The target is a response regulator receiver from Verrucomicrobiota.

Target sequence: MNTILLVEDDPACAAMLRTALNTFGHQVVLAPDGKQALRLFDPQSMNVAVVDLMMPEMDGMELIMRLQEREPGVRVIAMTGGGRGKPEAYLRMAERLGAVKSLAKPFPLEALRQAVGECLDA

Starting nanobody, numbered sequentially along the chain: QVQLVESGGGLVQPGGSLRLSCAASRSLSDALLMGWYRQAPGKERESVASHYLTGEITYADSVKGRFTISRDNAKNTVYLQMNSLKPEDTAVYYCTTFYSSDKRYSWGQGTQVTVSS

Nothing here is measured: all structures are computed, and every effect on binding is judged from how favorable the modelled interface looks.

## Design 1: Y52I

The binder's Tyr52, in CDR2, rests against Met65 and Met93 on the target's helices. Y52I is predicted to destabilize the complex strongly, leaving no reliable binding pose. Isoleucine is hydrophobic but short and branched, so it probably cannot replace a flat ring against flexible methionines.

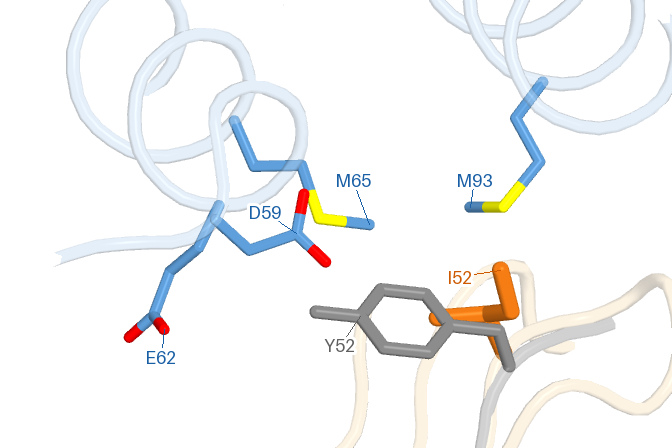
Y52I laid onto the earlier pose near target Met65 and Met93, with the old side chain gray, the new one orange and target residues blue. In every panel, a dashed line is a polar contact in that particular model; the description keeps to bonds found in a majority of the models.

## Design 2: R104Y

R104Y replaces a CDR3 arginine that lies against the target's Glu69. A large destabilization is predicted, and the binder's placement becomes uncertain. Losing a positive charge beside the glutamate may be responsible.

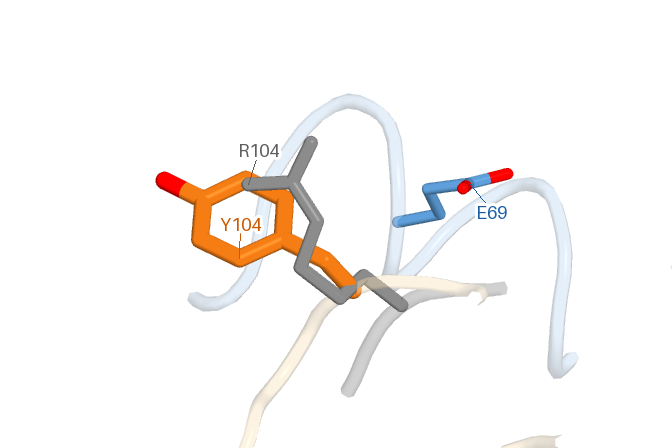
R104Y overlaid on the earlier pose, beside target Glu69.

## Design 3: L32F

In CDR1, Leu32 touches the target's Arg96 and Leu97. Phenylalanine here is predicted to destabilize the complex severely, with no dependable pose. The larger, rigid ring may not fit where leucine does.

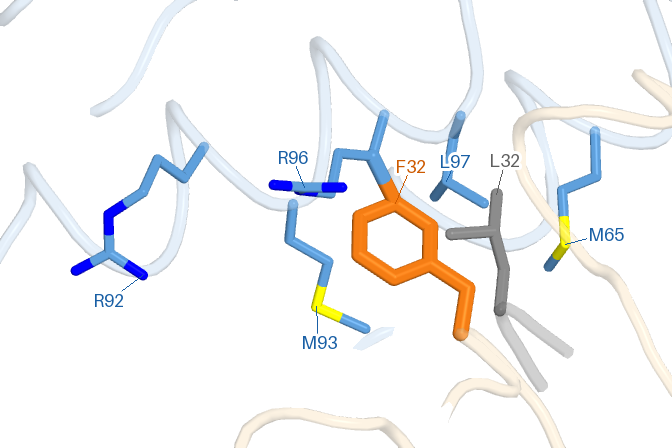
L32F near target Met93, Arg96 and Leu97.

## Design 4: Y52R

Y52R puts arginine in place of the ring that meets the target's Met65 and Met93. The complex is predicted to be far less stable, and its arrangement is unclear. Arginine has the reach, but its charged tip probably suits the methionines poorly.

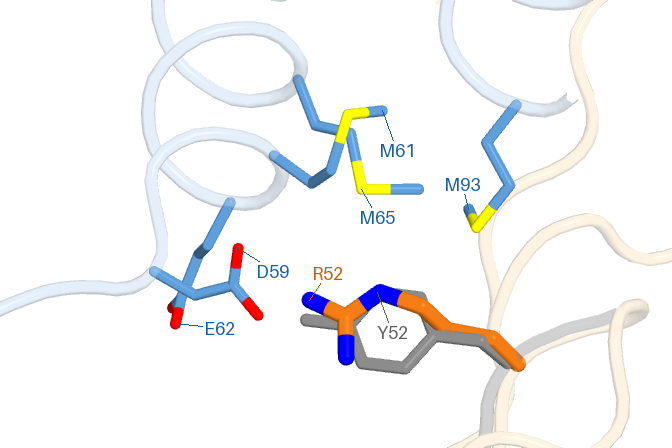
Y52R on the earlier pose, among target Asp59, Glu62, Met65 and Met93.

## Design 5: L33F

Leu33 of CDR1 contacts the target's Met65. L33F is predicted to destabilize the complex, though less than the preceding mutations. No trustworthy pose emerges, but crowding around Met65 is a plausible cause.

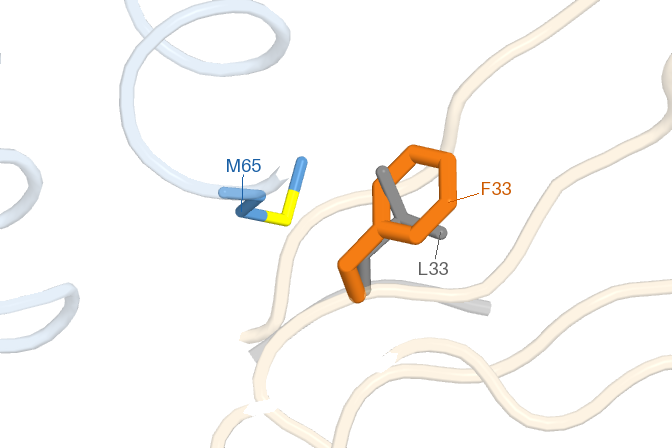
L33F beside target Met65.

## Design 6: L32N+T54E

This design changes Leu32, next to the target's Arg96 and Leu97, and CDR2's Thr54, next to its Ala89 and Met93. Together the mutations are predicted to destabilize the complex greatly, and the pose is unresolved. Both add polarity against largely nonpolar surface, so either could be responsible.

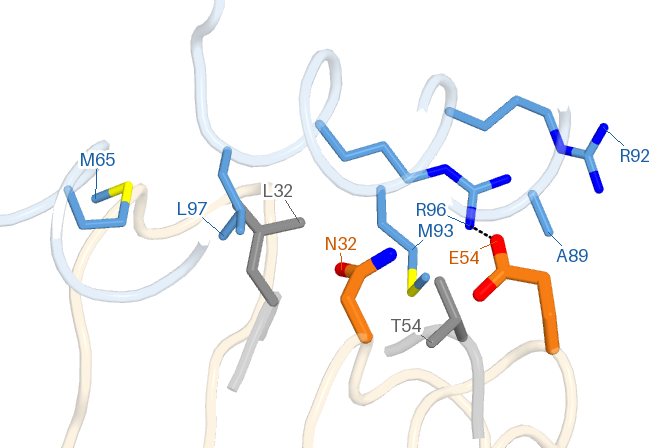
L32N+T54E near target Ala89, Met93, Arg96 and Leu97.

## Design 7: E56I+K103M

Glu56 in CDR2 leans on the target's Tyr90, while Lys103 in CDR3 only grazes its Gln68, Glu69, Pro72 and Leu97. E56I+K103M is predicted to stabilize the complex and becomes the best design so far.

Ile56 keeps the Tyr90 contact and also reaches the target's Met61 and Ala89. Met103 settles against Gln68 and Leu97, and the binder's Leu32 gains contact with target Met93. Nonpolar side chains probably cover these patches better than charged ones, which are costly to strip of water, but the credit cannot be divided between the mutations.

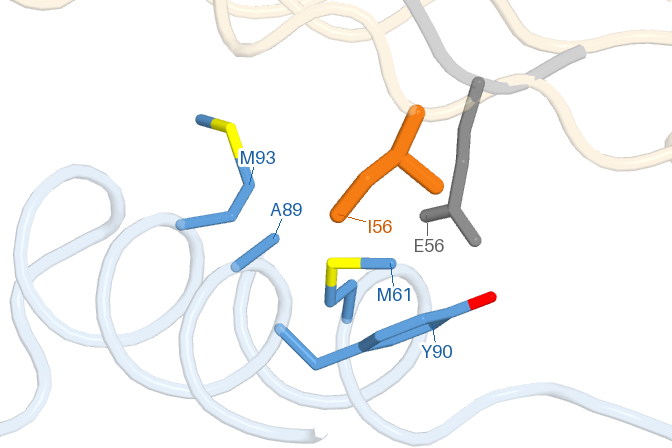
E56I among target Met61, Ala89, Tyr90 and Met93.

## Design 8: Y105F

CDR3's Tyr105 lies across the target's Met65, Arg66 and Glu69, and its backbone hydrogen-bonds to Glu69. Adding Y105F to the best design so far is predicted to destabilize the complex sharply, leaving no credible pose. Only the hydroxyl is removed, and the hydrogen bond does not use it, so the contacts do not explain the loss. A polar tip may matter among these charged neighbors.

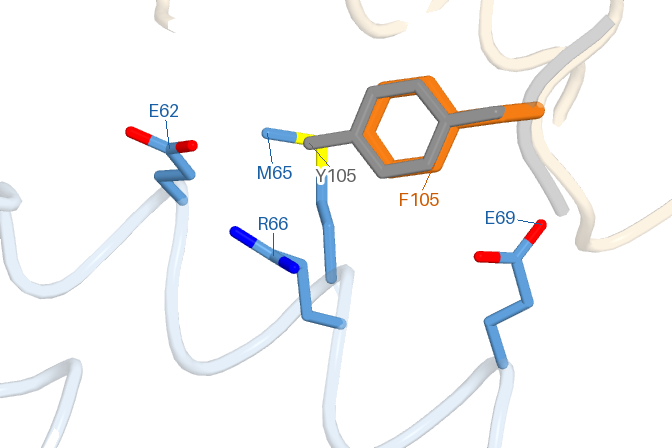
Y105F placed on the earlier pose, near target Glu62, Met65, Arg66 and Glu69.

## Design 9: I56W

The binder's Ile56 nestles against the target's Met61, Ala89 and Tyr90. With tryptophan there, the prediction is a much less stable complex of uncertain geometry. The double ring is probably too bulky for this patch.

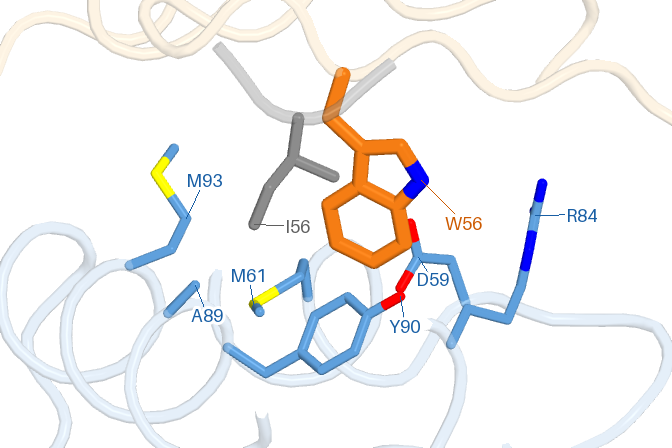
I56W near target Met61, Arg84, Ala89 and Tyr90.

## Design 10: I56Y

I56Y offers a smaller ring to the target's Met61, Ala89 and Tyr90, which isoleucine touches. It too is predicted to destabilize the complex heavily, without a convincing pose. The site appears to prefer a compact side chain to an aromatic one.

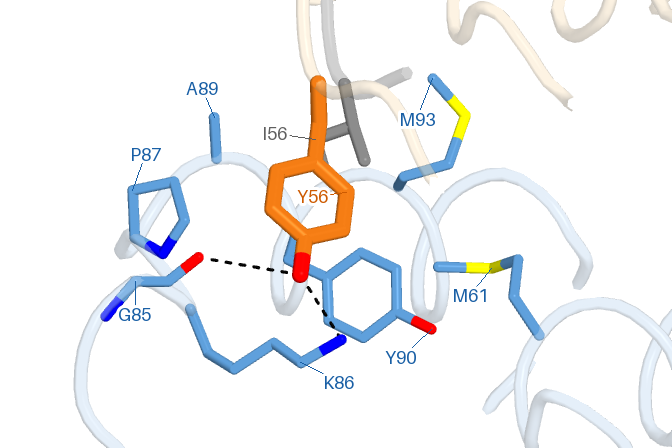
I56Y near target Met61, Pro87, Ala89 and Tyr90.

## Design 11: Y52T+Y105S

In the best design so far, Tyr52 touches the target's Met61, Met65 and Met93, while Tyr105 spans its Met65, Arg66 and Glu69. Y52T+Y105S is predicted to destabilize the complex profoundly, and the binder cannot be placed reliably. Small hydroxyl-bearing residues probably cannot fill the space of the rings, though their separate effects are unknown.

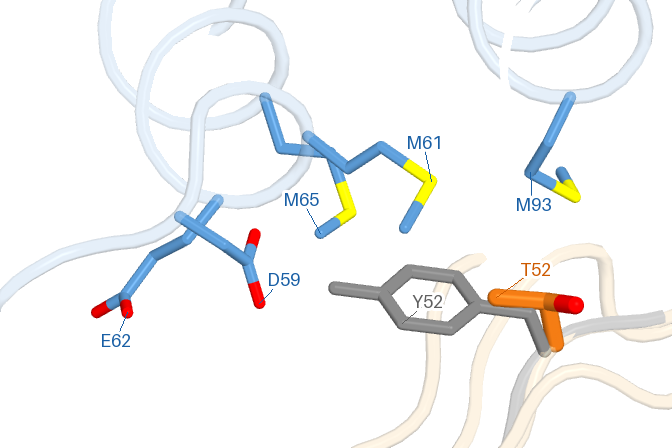
Y52T superimposed on the earlier pose, near target Met61, Met65 and Met93.

## Design 12: I56L

I56L swaps the isoleucine against the target's Met61, Ala89 and Tyr90 for its isomer. The predicted effect is to destabilize the complex. Leu56 retains only Tyr90, as the original glutamate did. Shape therefore seems to matter alongside hydrophobicity: isoleucine branches closer to the backbone, which may help it reach Met61 and Ala89.

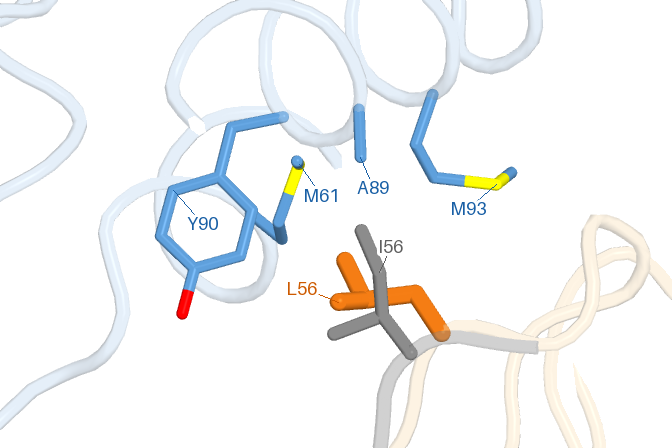
I56L among target Met61, Ala89, Tyr90 and Met93.

## Design 13: L32D

The binder's Leu32 now contacts the target's Met93, Arg96 and Leu97. L32D is predicted to destabilize the complex drastically, with no clear pose. Aspartate could in principle pair with Arg96, but burying its charge probably costs more. Taken with L32F, this suggests a need for a medium-sized nonpolar side chain.

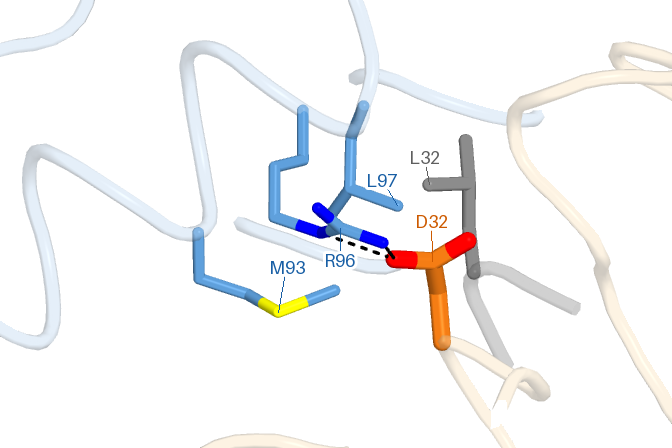
L32D beside target Met93, Arg96 and Leu97.

## Design 14: Y52F+L53F

In CDR2, Tyr52 meets the target's Met61, Met65 and Met93, while Leu53 merely brushes its Met93 and Arg96. A major destabilization is predicted for Y52F+L53F, and the pose is in doubt. The missing hydroxyl at 52, the added bulk at 53, or both could be the cause.

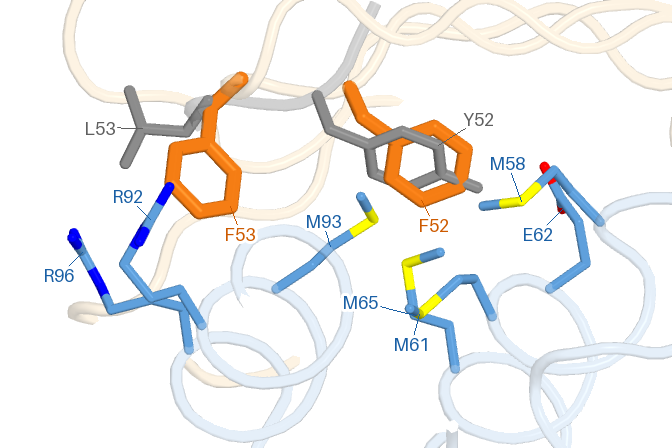
Y52F+L53F near target Met61, Met65, Met93 and Arg96.

## Design 15: Y105R

Y105R replaces the tyrosine lying along the target's Met65, Arg66 and Glu69. It is predicted to destabilize the complex, although less than Y105F.

Arg105 forms salt bridges with the target's Glu62 and Glu69 and still touches Met65, but the Arg66 contact and the backbone hydrogen bond disappear. Elsewhere, the binder's Tyr52 trades target Met65 for Leu97, its Thr58 meets target Asp59, and its Arg104 leaves Glu69. The salt bridges apparently do not repay this rearrangement.

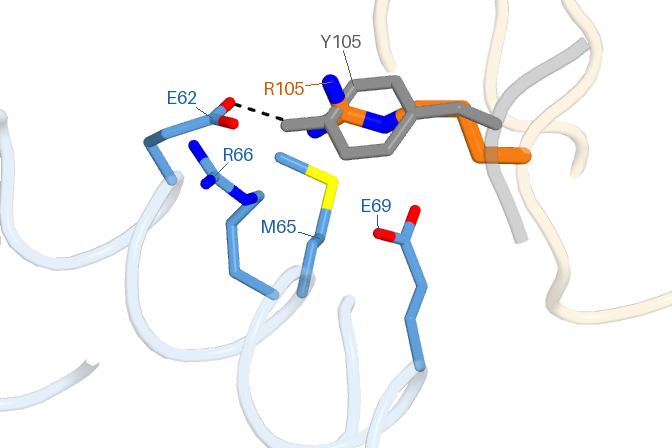
Y105R among target Glu62, Met65, Arg66 and Glu69.

## Design 16: Y52L

Y52L substitutes leucine for the tyrosine touching the target's Met61, Met65 and Met93. The complex is predicted to lose much of its stability, and no pose is well supported. As with isoleucine, hydrophobicity alone seems insufficient, and tyrosine's ring and hydroxyl may both matter.

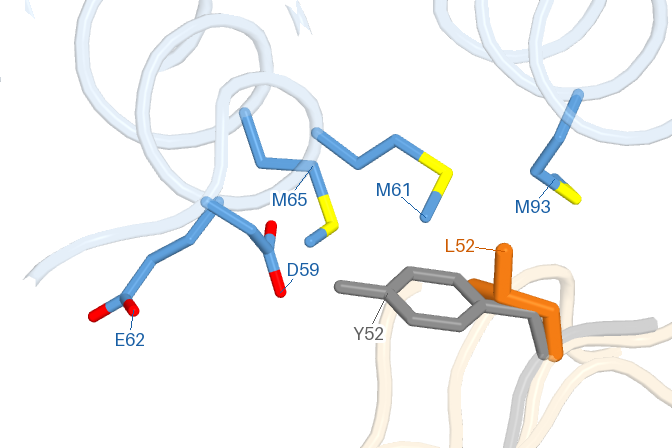
Y52L laid over the earlier pose, near target Met61, Met65 and Met93.

## Design 17: F98Y

Phe98 in CDR3 sits against the target's Met65. F98Y is predicted to stabilize the complex and joins E56I+K103M in the best design so far.

Tyr98 keeps the Met65 contact and hydrogen-bonds to the target's Gln68, while the binder's Met103 gains contact with target Pro72. The likely benefit is a hydroxyl that finds a partner without disturbing the ring's fit.

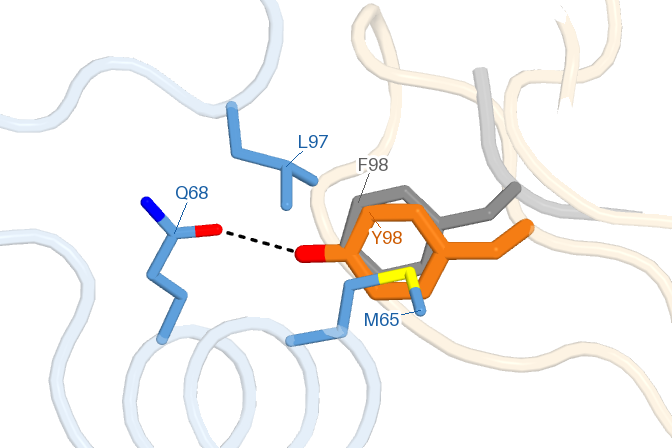
F98Y near target Met65, Gln68 and Leu97.

## Design 18: L33G+T54P

The binder's Leu33 touches target Met65, and its Thr54 touches target Met93. L33G+T54P is predicted to destabilize the complex substantially, leaving its geometry undetermined. Glycine removes a packing side chain and proline constrains the CDR2 backbone, so either might account for the large loss.

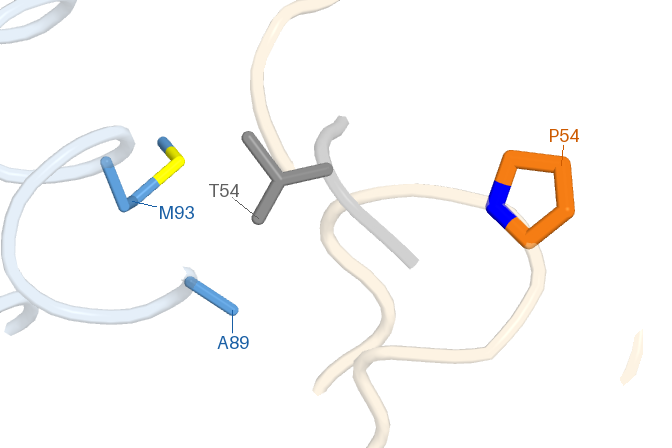
T54P on the earlier pose, beside target Ala89 and Met93.

## Design 19: T58I

In the best design so far, CDR2's Thr58 hydrogen-bonds to Asp59 in a target loop. T58I is predicted to stabilize the complex and is kept. Ile58 gives up the hydrogen bond and presses against Asp59 instead. A hydrogen bond near solvent can be worth little because water competes for it, so added packing may outweigh it.

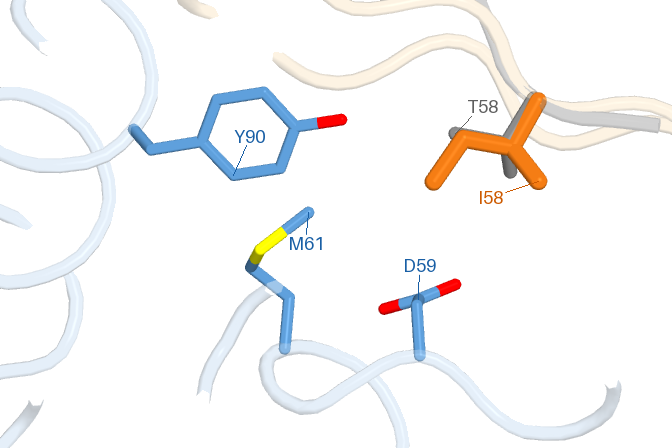
T58I near target Asp59, Met61 and Tyr90.

## The resulting design

The best design overall carries E56I+T58I+F98Y+K103M. It is predicted to form a far more stable complex than the starting nanobody, although confidence in the modelled interface is only moderate.

Final sequence: QVQLVESGGGLVQPGGSLRLSCAASRSLSDALLMGWYRQAPGKERESVASHYLTGIIIYADSVKGRFTISRDNAKNTVYLQMNSLKPEDTAVYYCTTYYSSDMRYSWGQGTQVTVSS

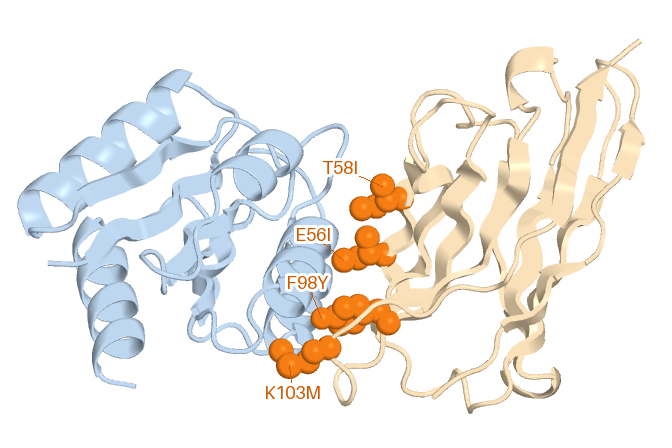
The final complex, with the target pale blue, the binder pale orange and the mutated side chains as orange spheres.

## What this target wants

The predictions favor covering the target's Met61, Met65 and Met93 with well-fitted rings and aliphatic side chains, while pairing polar groups at the edges. The binder's Tyr52 touches all three methionines and, in the final model, hydrogen-bonds to target Asp59 and the backbone of Glu62. Its Tyr98 touches Met65 and hydrogen-bonds to that residue's backbone and to Gln68. Its Tyr105 bridges Met65 and Glu69.

Around these tyrosines, the predictions favor leucine at binder positions 32 and 33, isoleucine at 56 and 58, and arginine at 104 beside target Glu69. Met103, against target Gln68 and Pro72, and Thr54, hydrogen-bonded to the backbone of target Ala89, also fit, though neither position was changed alone. The framework's Tyr37, never varied, hydrogen-bonds to target Glu62.

The predictions disfavor aromatic bulk at binder positions 32, 33 and 56, a negative charge at 32, tyrosine at 104, and every tested replacement of Tyr52 or Tyr105. They tend to reward mutations that extend packing or add a hydrogen bond while preserving the central fit.